Substitutions in a minibinder against copper resistance protein NlpE

The target is copper resistance protein NlpE from Eikenella.

Target sequence: MQTRSALPLILLLAACTPQDNTAPASVPAAASSTAASQPPAAPAASAASTSARPAAQWSGRYYGVLPCASCEGIETTLVLKEDGSYQLTETYKQRQPFTEETAGRFTWRKPQEVLQLDKAGGERLYQIGHGQIWALDADGKQVEGELANLYILKQTASQP

Starting binder, an 87-residue minibinder: NREKKFKRLLKELIKEVKKVMKKLKKKGKIEQYEQFKKVYKALKKARKNGDEELFREIRFELDRLNHKYTNNLKVPKAIHNVFQLVQ

The predicted pose of the binder on its target:
Amino acid sequence: MQTRSALPLILLLAACTPQDNTAPASVPAAASSTAASQPPAAPAASAASTSARPAAQWSGRYYGVLPCASCEGIETTLVLKEDGSYQLTETYKQRQPFTEETAGRFTWRKPQEVLQLDKAGGERLYQIGHGQIWALDADGKQVEGELANLYILKQTASQP
Amino acid sequence: NREKKFKRLLKELIKEVKKVMKKLKKKGKIEQYEQFKKVYKALKKARKNGDEELFREIRFELDRLNHKYTNNLKVPKAIHNVFQLVQ
């Protein structure tokens, strides 16, 4: 049964369940890479305005509820890891919640200032701040206007 | 009159979606463009036929695509304006 896009209740197919058990795939991610918490914690031996911040300052878990025109909001958790990987969980808050989980790698568009998710993450751009990040538009600009503050994800406690 | 307002509001939404599609195409993001194109065609069909139910069926996917690829502010605002009428 394929999802006709015309089926909003495809989201019901959150019951893509059958393969949810591939969640164990997360296990491999937990493998050694996390054990390599030896960030090149190179103390910011940086020089310029783009001086490298310690990875511990920008890595971690970020949370926010982003605007949704078709639902009550998108609960968003983005985990940025020092090794350049990310995990993104988005729950569209509606009568039947729909959750999307994406994992992949990011690259720096501007070192330690703007990152870009890979294709799996929609190539989305985020600007790194202190204790928070901004979800940027496709041009790499902060969202403007009255809704601008709603595009901020706040860094949460370092525990997962 | 309600149908007339529906078509007018949907016209504004379609206009904003088209702007997004042009930017995606210009940036060479063809796969994203094609995803929007499918929804764009459905929007035009809904407008042509005054089909409120078709709009309701596709609004979530449009919102999701915009959120995932562009974070454009005008698209979700236009979605909201149409939905306020047809809910």
């Amino acid at each position: 049964m394929q999802t006709r896009s015309a089926l909003p209740l495809i989201l019901l197919l959150a019951a893509c369940t059958p393969q949810d058990n591939t969640a164990p795939a997360s296990v491999p991610a937990a493998a050694s890479s996390t054990a390599a918490s030896q960030p090149p914690a190179a103390p910011a031996a940086s020089a310029a305005s783009t001086s490298a911040r310690p990875a511990a300052q920008w890595s971690g878990r970020y949370y926010g509820v982003l605007p949704c025109a078709s639902c009550e909001g998108i609960e968003t958790t983005l985990v940025l890891k020092e090794d350049g990987s990310y995990q993104l969980t988005e729950t569209y808050k509606q009568r039947q919640p729909f959750t999307e989980e994406t994992a992949g790698r990011f690259t720096w568009r501007k070192p330690q200032e703007v990152l870009q998710l890979d294709k799996a993450g929609g190539e989305r751009l985020y600007q790194i701040g202190h204790g928070q990040i901004w979800a940027l538009d496709a041009d790499g600009k902060q969202v403007e206007g009255e809704l601008a503050n709603l595009y901020i994800l706040k860094q949460t406690a370092s525990q997962p | 009159n309600r149908e007339k307002k529906f078509k007018r509001l949907l016209k504004e939404l379609i206009k904003e979606v088209k702007k997004v599609m042009k930017k995606l195409k210009k940036k060479g993001k063809i796969e994203q463009y094609e995803q929007f194109k499918k929804v764009y065609k459905a929007l035009k069909k809904a407008r042509k036929n005054g089909d409120e139910e078709l709009f309701r069926e596709i609004r979530f996917e449009l919102d999701r695509l915009n959120h995932k690829y562009t974070n454009n502010l005008k698209v979700p605002k236009a979605i909201h304006n149409v939905f306020q009428l047809v809910q």

The structures and binding effects described here all come from computation rather than measurement.

The first variant carries F60T, and its predicted affinity falls below that of the starting design, which stays the incumbent, or best design so far. F60, on the binder's third helix, packs against target Y92, Q94 and F98. Threonine only grazes target S70 and Q94, while binder R64 picks up contact with F98. A small polar side chain probably cannot cover this largely aromatic patch as a phenyl ring does.

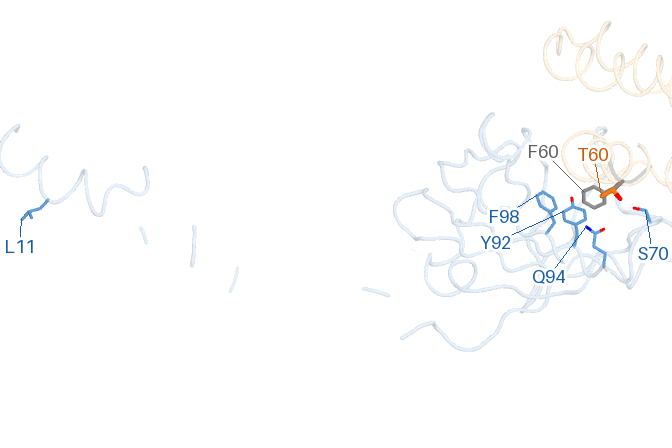
F60T beside target S70, Y92, Q94 and F98, with the old side chain in gray, the new one in orange and target residues in blue. Each close-up shows one of several predicted models, with close polar atoms joined by dashes; the discussion ignores those that don't recur across predictions.

For E57Y, also on helix 3, the computed consequence is a loss of binding. Neither glutamate nor tyrosine holds a steady contact with the target. Binder K68 stops packing on target G122, but the contacts offer no direct explanation for the result.

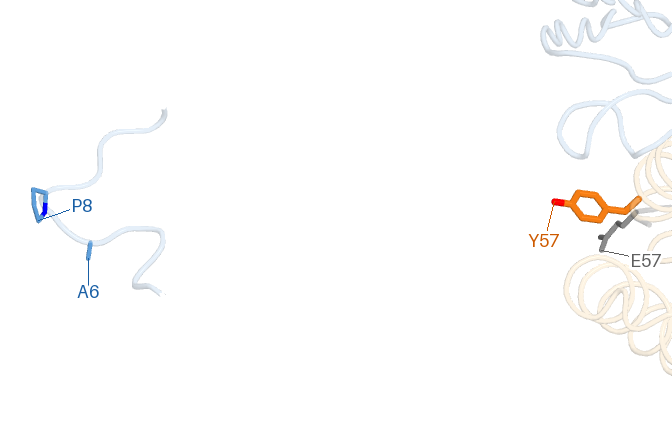
E57Y with target A6 and P8.

E57T is evaluated at the same position, and the resulting binder is predicted to be looser than the incumbent. Threonine makes no steady contact either. Since two quite different replacements both fare worse, the glutamate may contribute through its charge or by stabilizing its helix, and it is kept.

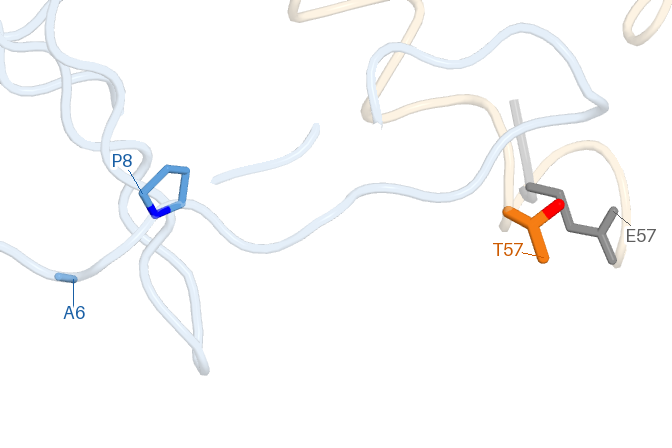
E57T with target A6 and P8.

With R64E, predicted affinity is greatly diminished. In the incumbent, this helix 3 arginine lies against target Y92 and forms a salt bridge with target E100. The variant cannot be placed on the target with confidence, so its contacts are unknown. Repulsion between the new carboxylate and E100 is a plausible cause.

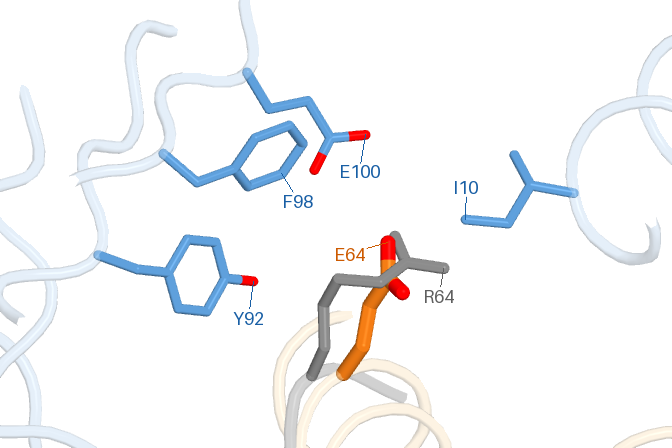
R64E with target I10, Y92, F98 and E100.

The modelled effect of D63I is a large loss of binding. D63, on helix 3, rests against the target loop of C68, A69 and S70, hydrogen bonding to the backbone of A69 and S70 and to the S70 side chain. Isoleucine packs on target C68, A69 and Y92 but cannot make those bonds. Binder R59 and F83 gain contacts with S70, while binder N71 loses its packing on target D137. The loop's exposed polar groups seem to need a hydrogen bond acceptor, for which nonpolar packing is a poor replacement.

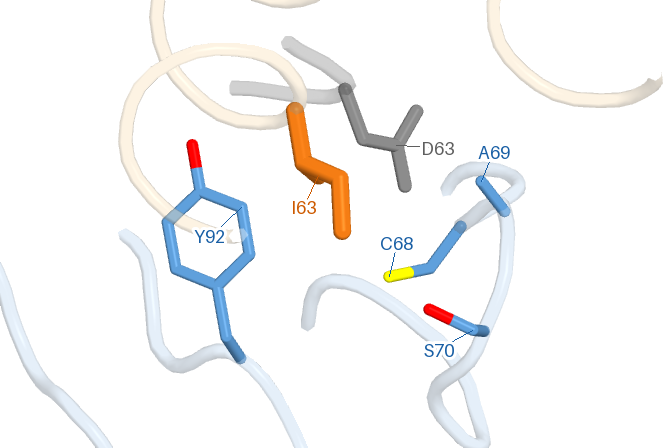
D63I with target C68, A69, S70 and Y92.

The pair F60Y+R64K yields a binder expected to hold the target less tightly than the incumbent. Y60 packs on target S70 instead of Y92, Q94 and F98. K64 keeps the positive charge but only brushes target Y92, F98 and E100, without the salt bridge. Binder D63 also loses its bond to the S70 side chain, although the backbone of binder R59 gains one to S70. Even conservative replacements can disturb this patch, but the cost cannot be divided between the two.

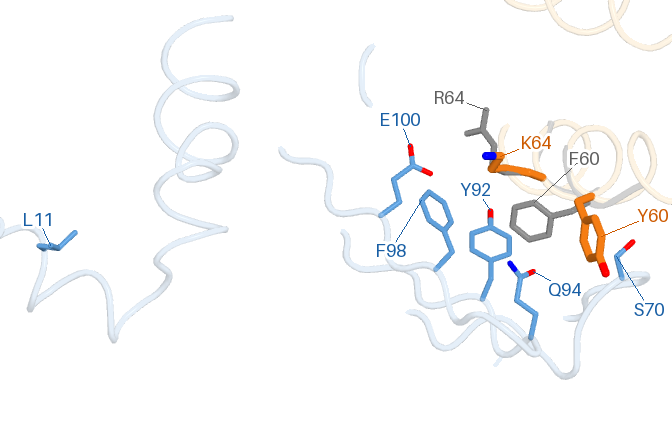
F60Y+R64K with target S70, Y92, Q94, F98 and E100.

Under K27D+I79V, computed affinity is lower than the incumbent's. K27, on helix 1, forms a salt bridge with target D139 and a hydrogen bond to the backbone of target A138. Aspartate gives up both and sets a negative charge close to D139. On helix 4, V79 packs on target A69 as isoleucine does. The charge reversal is the likelier cause, although neither substitution is tested alone.

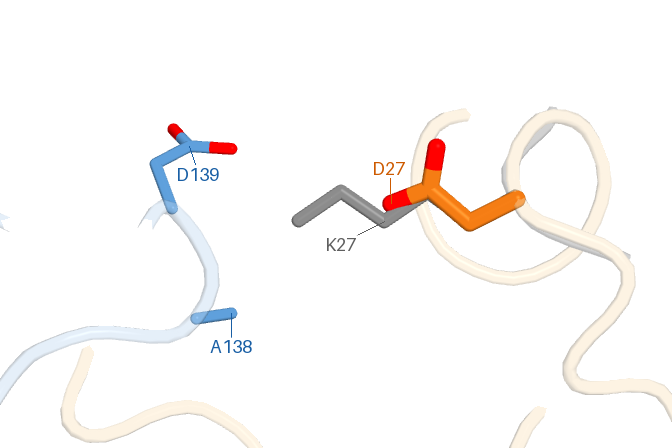
The K27D substitution with target A138 and D139.

R64L has a predicted consequence for complex formation of a large loss. Leucine still packs on target Y92, but the salt bridge to E100 is gone and the binder shifts on the target. Binder H67 now touches Y92, binder R59 bonds to the backbone of target A69, and binder K68 leaves target G122. Taken with the other variants at position 64, this suggests that the site needs arginine's combination of reach and positive charge, and that packing alone is insufficient.

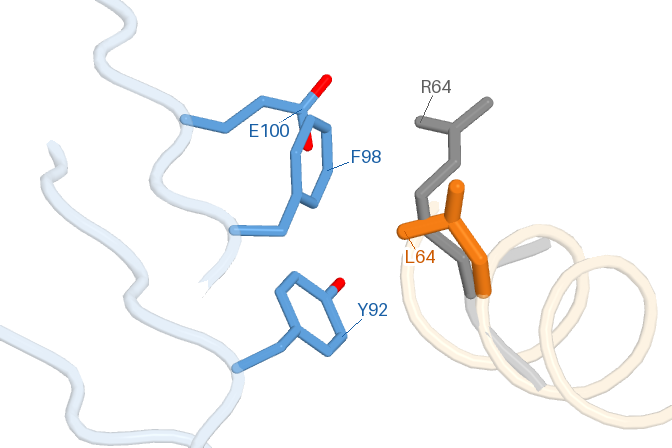
R64L with target Y92, F98 and E100.

The next variant, Q32K+F83Y, is predicted to bind more tightly and becomes the incumbent. On helix 2, Q32 hydrogen bonds to target E123, whereas lysine forms a salt bridge with it and also bonds to the backbone of target G122. Position 83, on helix 4, has no steady contact in this comparison with either ring. Better charge pairing at E123 is the natural reading, but no variant separates the substitutions, and both are carried forward.

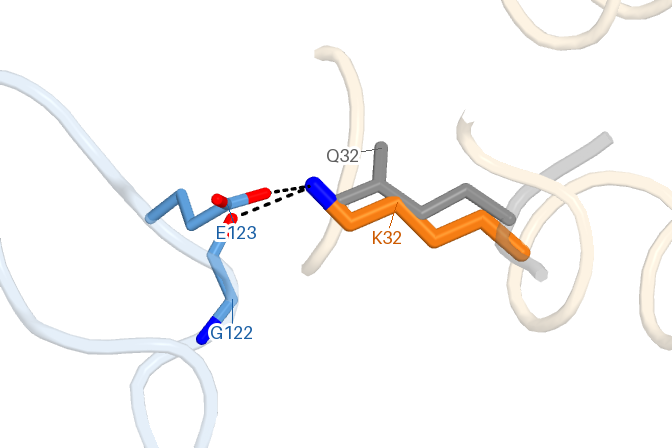
The Q32K substitution with target G122 and E123.

With H67S, modelled affinity declines from that of the new incumbent. H67, on helix 3, packs on target L66 and I74 and hydrogen bonds to target E90. Serine makes only glancing contact with target P67, I74, Y92 and R124. The binder shifts, and its K68 loses a salt bridge with target E100, while its R59 gains a bond to the backbone of target S70. Serine is polar, but apparently too short to supply the packing and hydrogen bonding that the imidazole ring combines.

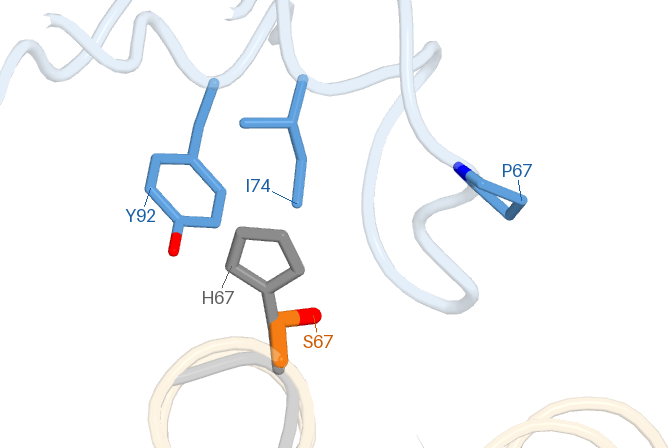
H67S with target P67, I74 and Y92, the old binder being laid onto the new pose.

For K29L, the prediction is a loss of binding. K29, in the loop between the binder's first two helices, forms a salt bridge with target E123, which leucine hardly reaches. Binder R59 gains a bond to the backbone of target S70, evidently without making up the difference. E123 appears to benefit from this lysine even with K32 present.

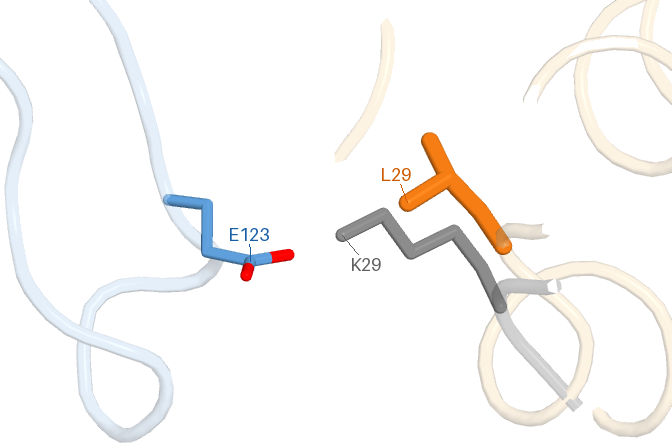
K29L with target E123.

When D63E is evaluated, the resulting binder is expected to be tighter, and it takes over as the incumbent. Glutamate preserves the aspartate's hydrogen bonds to the backbone of target A69 and S70 and to the S70 side chain, while its packing moves from A69 and S70 to C68 and A69. Binder R59 gains bonds to target S70 and Q94, and binder K68 to the backbone of target A120, though binder F60 loses contact with Q94. Unlike isoleucine, glutamate keeps the carboxylate, and its extra methylene may let the helix settle more favorably against the target.

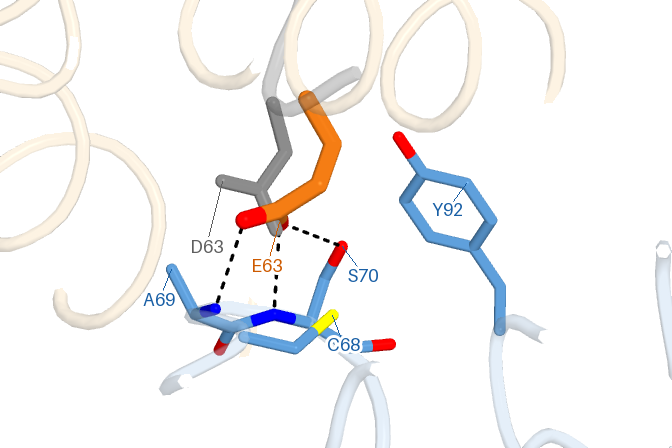
D63E with target C68, A69, S70 and Y92.

With I58V, predicted affinity is essentially retained, and the incumbent stands. Neither side chain at this helix 3 position has a steady contact with the target, so removing a methyl group plausibly matters little to the interface.

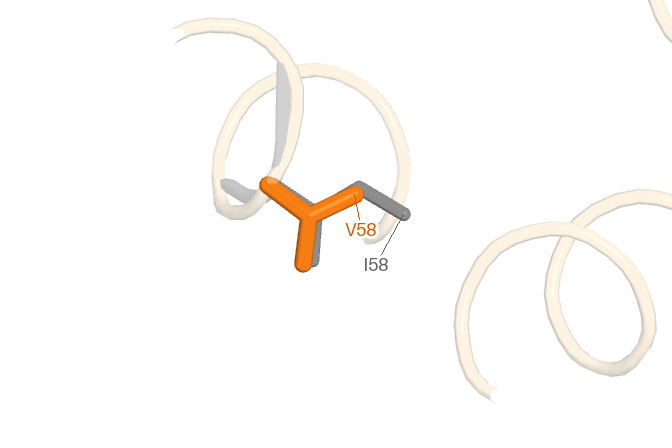
I58V, with no target residue close enough to be drawn.

The computed consequence of P76F is a gain in binding, and this variant becomes the incumbent. Proline, on helix 4, only skims target A69. Phenylalanine packs on target P67, C68, A69 and L147, although binder L73 loses its contact with target Y151. The ring probably helps by covering a largely nonpolar surface that proline leaves unused.

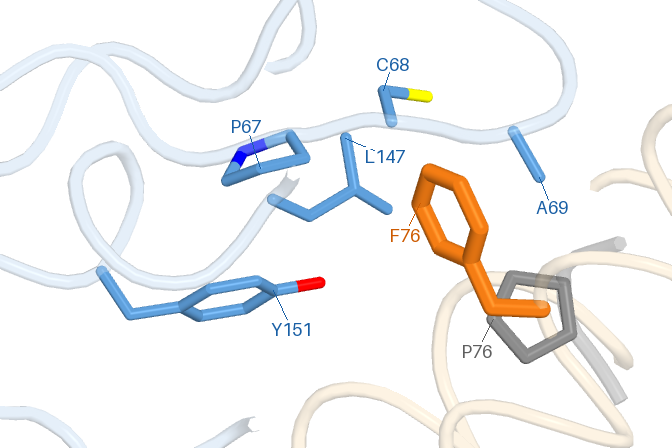
P76F with target P67, C68, A69, L147 and Y151.

L73F gives a binder predicted to be about as tight as the incumbent, and it is not adopted. On helix 4, leucine packs on target V143 and L147. Phenylalanine keeps these contacts and extends to target E144 and G145, and binder F60 regains target Q94. The wider contact brings no clear benefit, perhaps because leucine already covers the useful nonpolar surface.

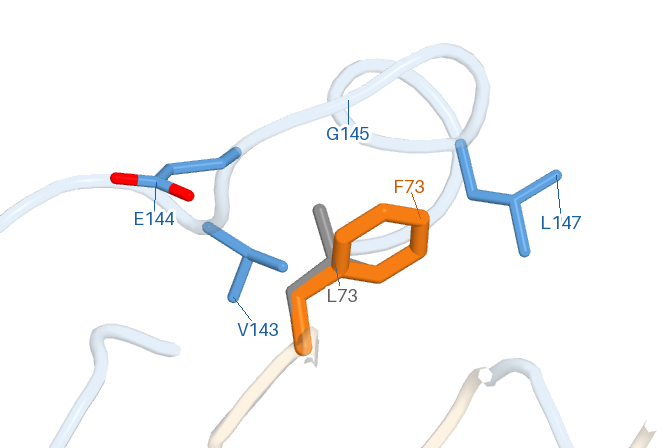
L73F with target V143, E144, G145 and L147.

With T70D, modelled affinity stays about level, so the threonine remains. This helix 3 residue hydrogen bonds through its backbone to the backbone of target A138, and aspartate does the same. A main-chain interaction would be expected to depend little on the side chain.

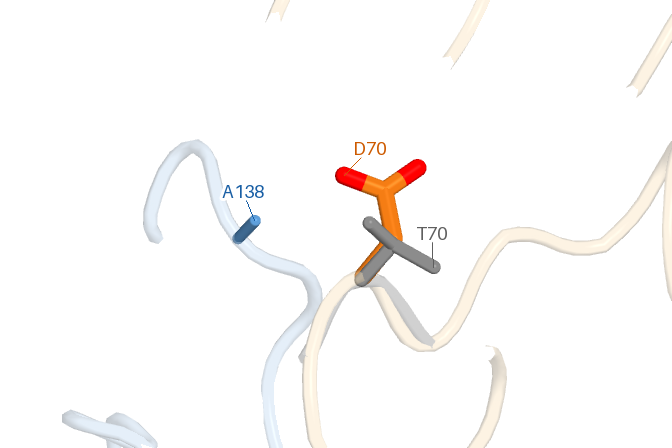
T70D with target A138.

The best design overall carries Q32K+D63E+P76F+F83Y. It is predicted to bind far better than the starting design, and its interface is modelled with confidence.

Final binder: NREKKFKRLLKELIKEVKKVMKKLKKKGKIEKYEQFKKVYKALKKARKNGDEELFREIRFELERLNHKYTNNLKVFKAIHNVYQLVQ

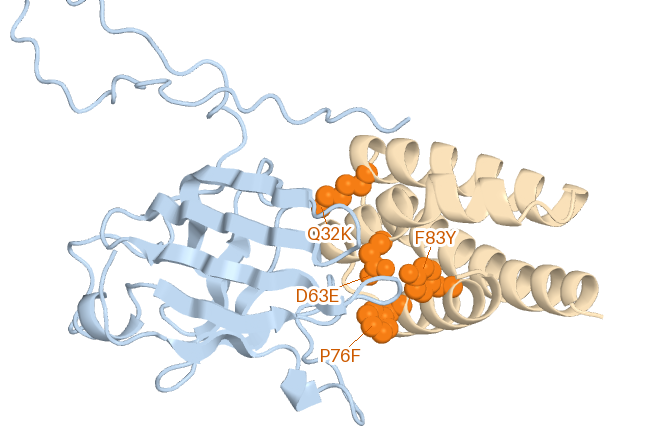
The final complex, with the target in pale blue, the binder in pale orange and the side chains that differ from the start as orange spheres.

The predictions favor an interface centered on binder helix 3. Position 63 needs a carboxylate, preferably glutamate, to hydrogen bond with target A69 and S70. Position 64 is best as arginine, lying on target Y92 and pairing with E100. Phenylalanine at 60 suits target Y92 and F98, and histidine at 67 suits the mixed environment of target I74, E90 and R124.

Around this center, the predictions favor lysines facing the target's acidic loop residues: 29 and probably 32 at E123, and probably 27 at D139, which binder K23 also reaches. On helix 4, phenylalanine is favored at 76, against target P67, C68, A69 and L147, while either leucine or phenylalanine serves at 73. Binder Y83 packs on target S70 in the final complex, but its own contribution is untested. Positions 58 and 70 tolerate the replacements tried.

The predictions argue against placing acidic side chains opposite target E100 or D139, exchanging the charged residues at 29, 63 or 64 for nonpolar ones, and shrinking the rings at 60 or 67 to small polar groups. They also favor keeping binder E57, even though it makes no steady contact with the target.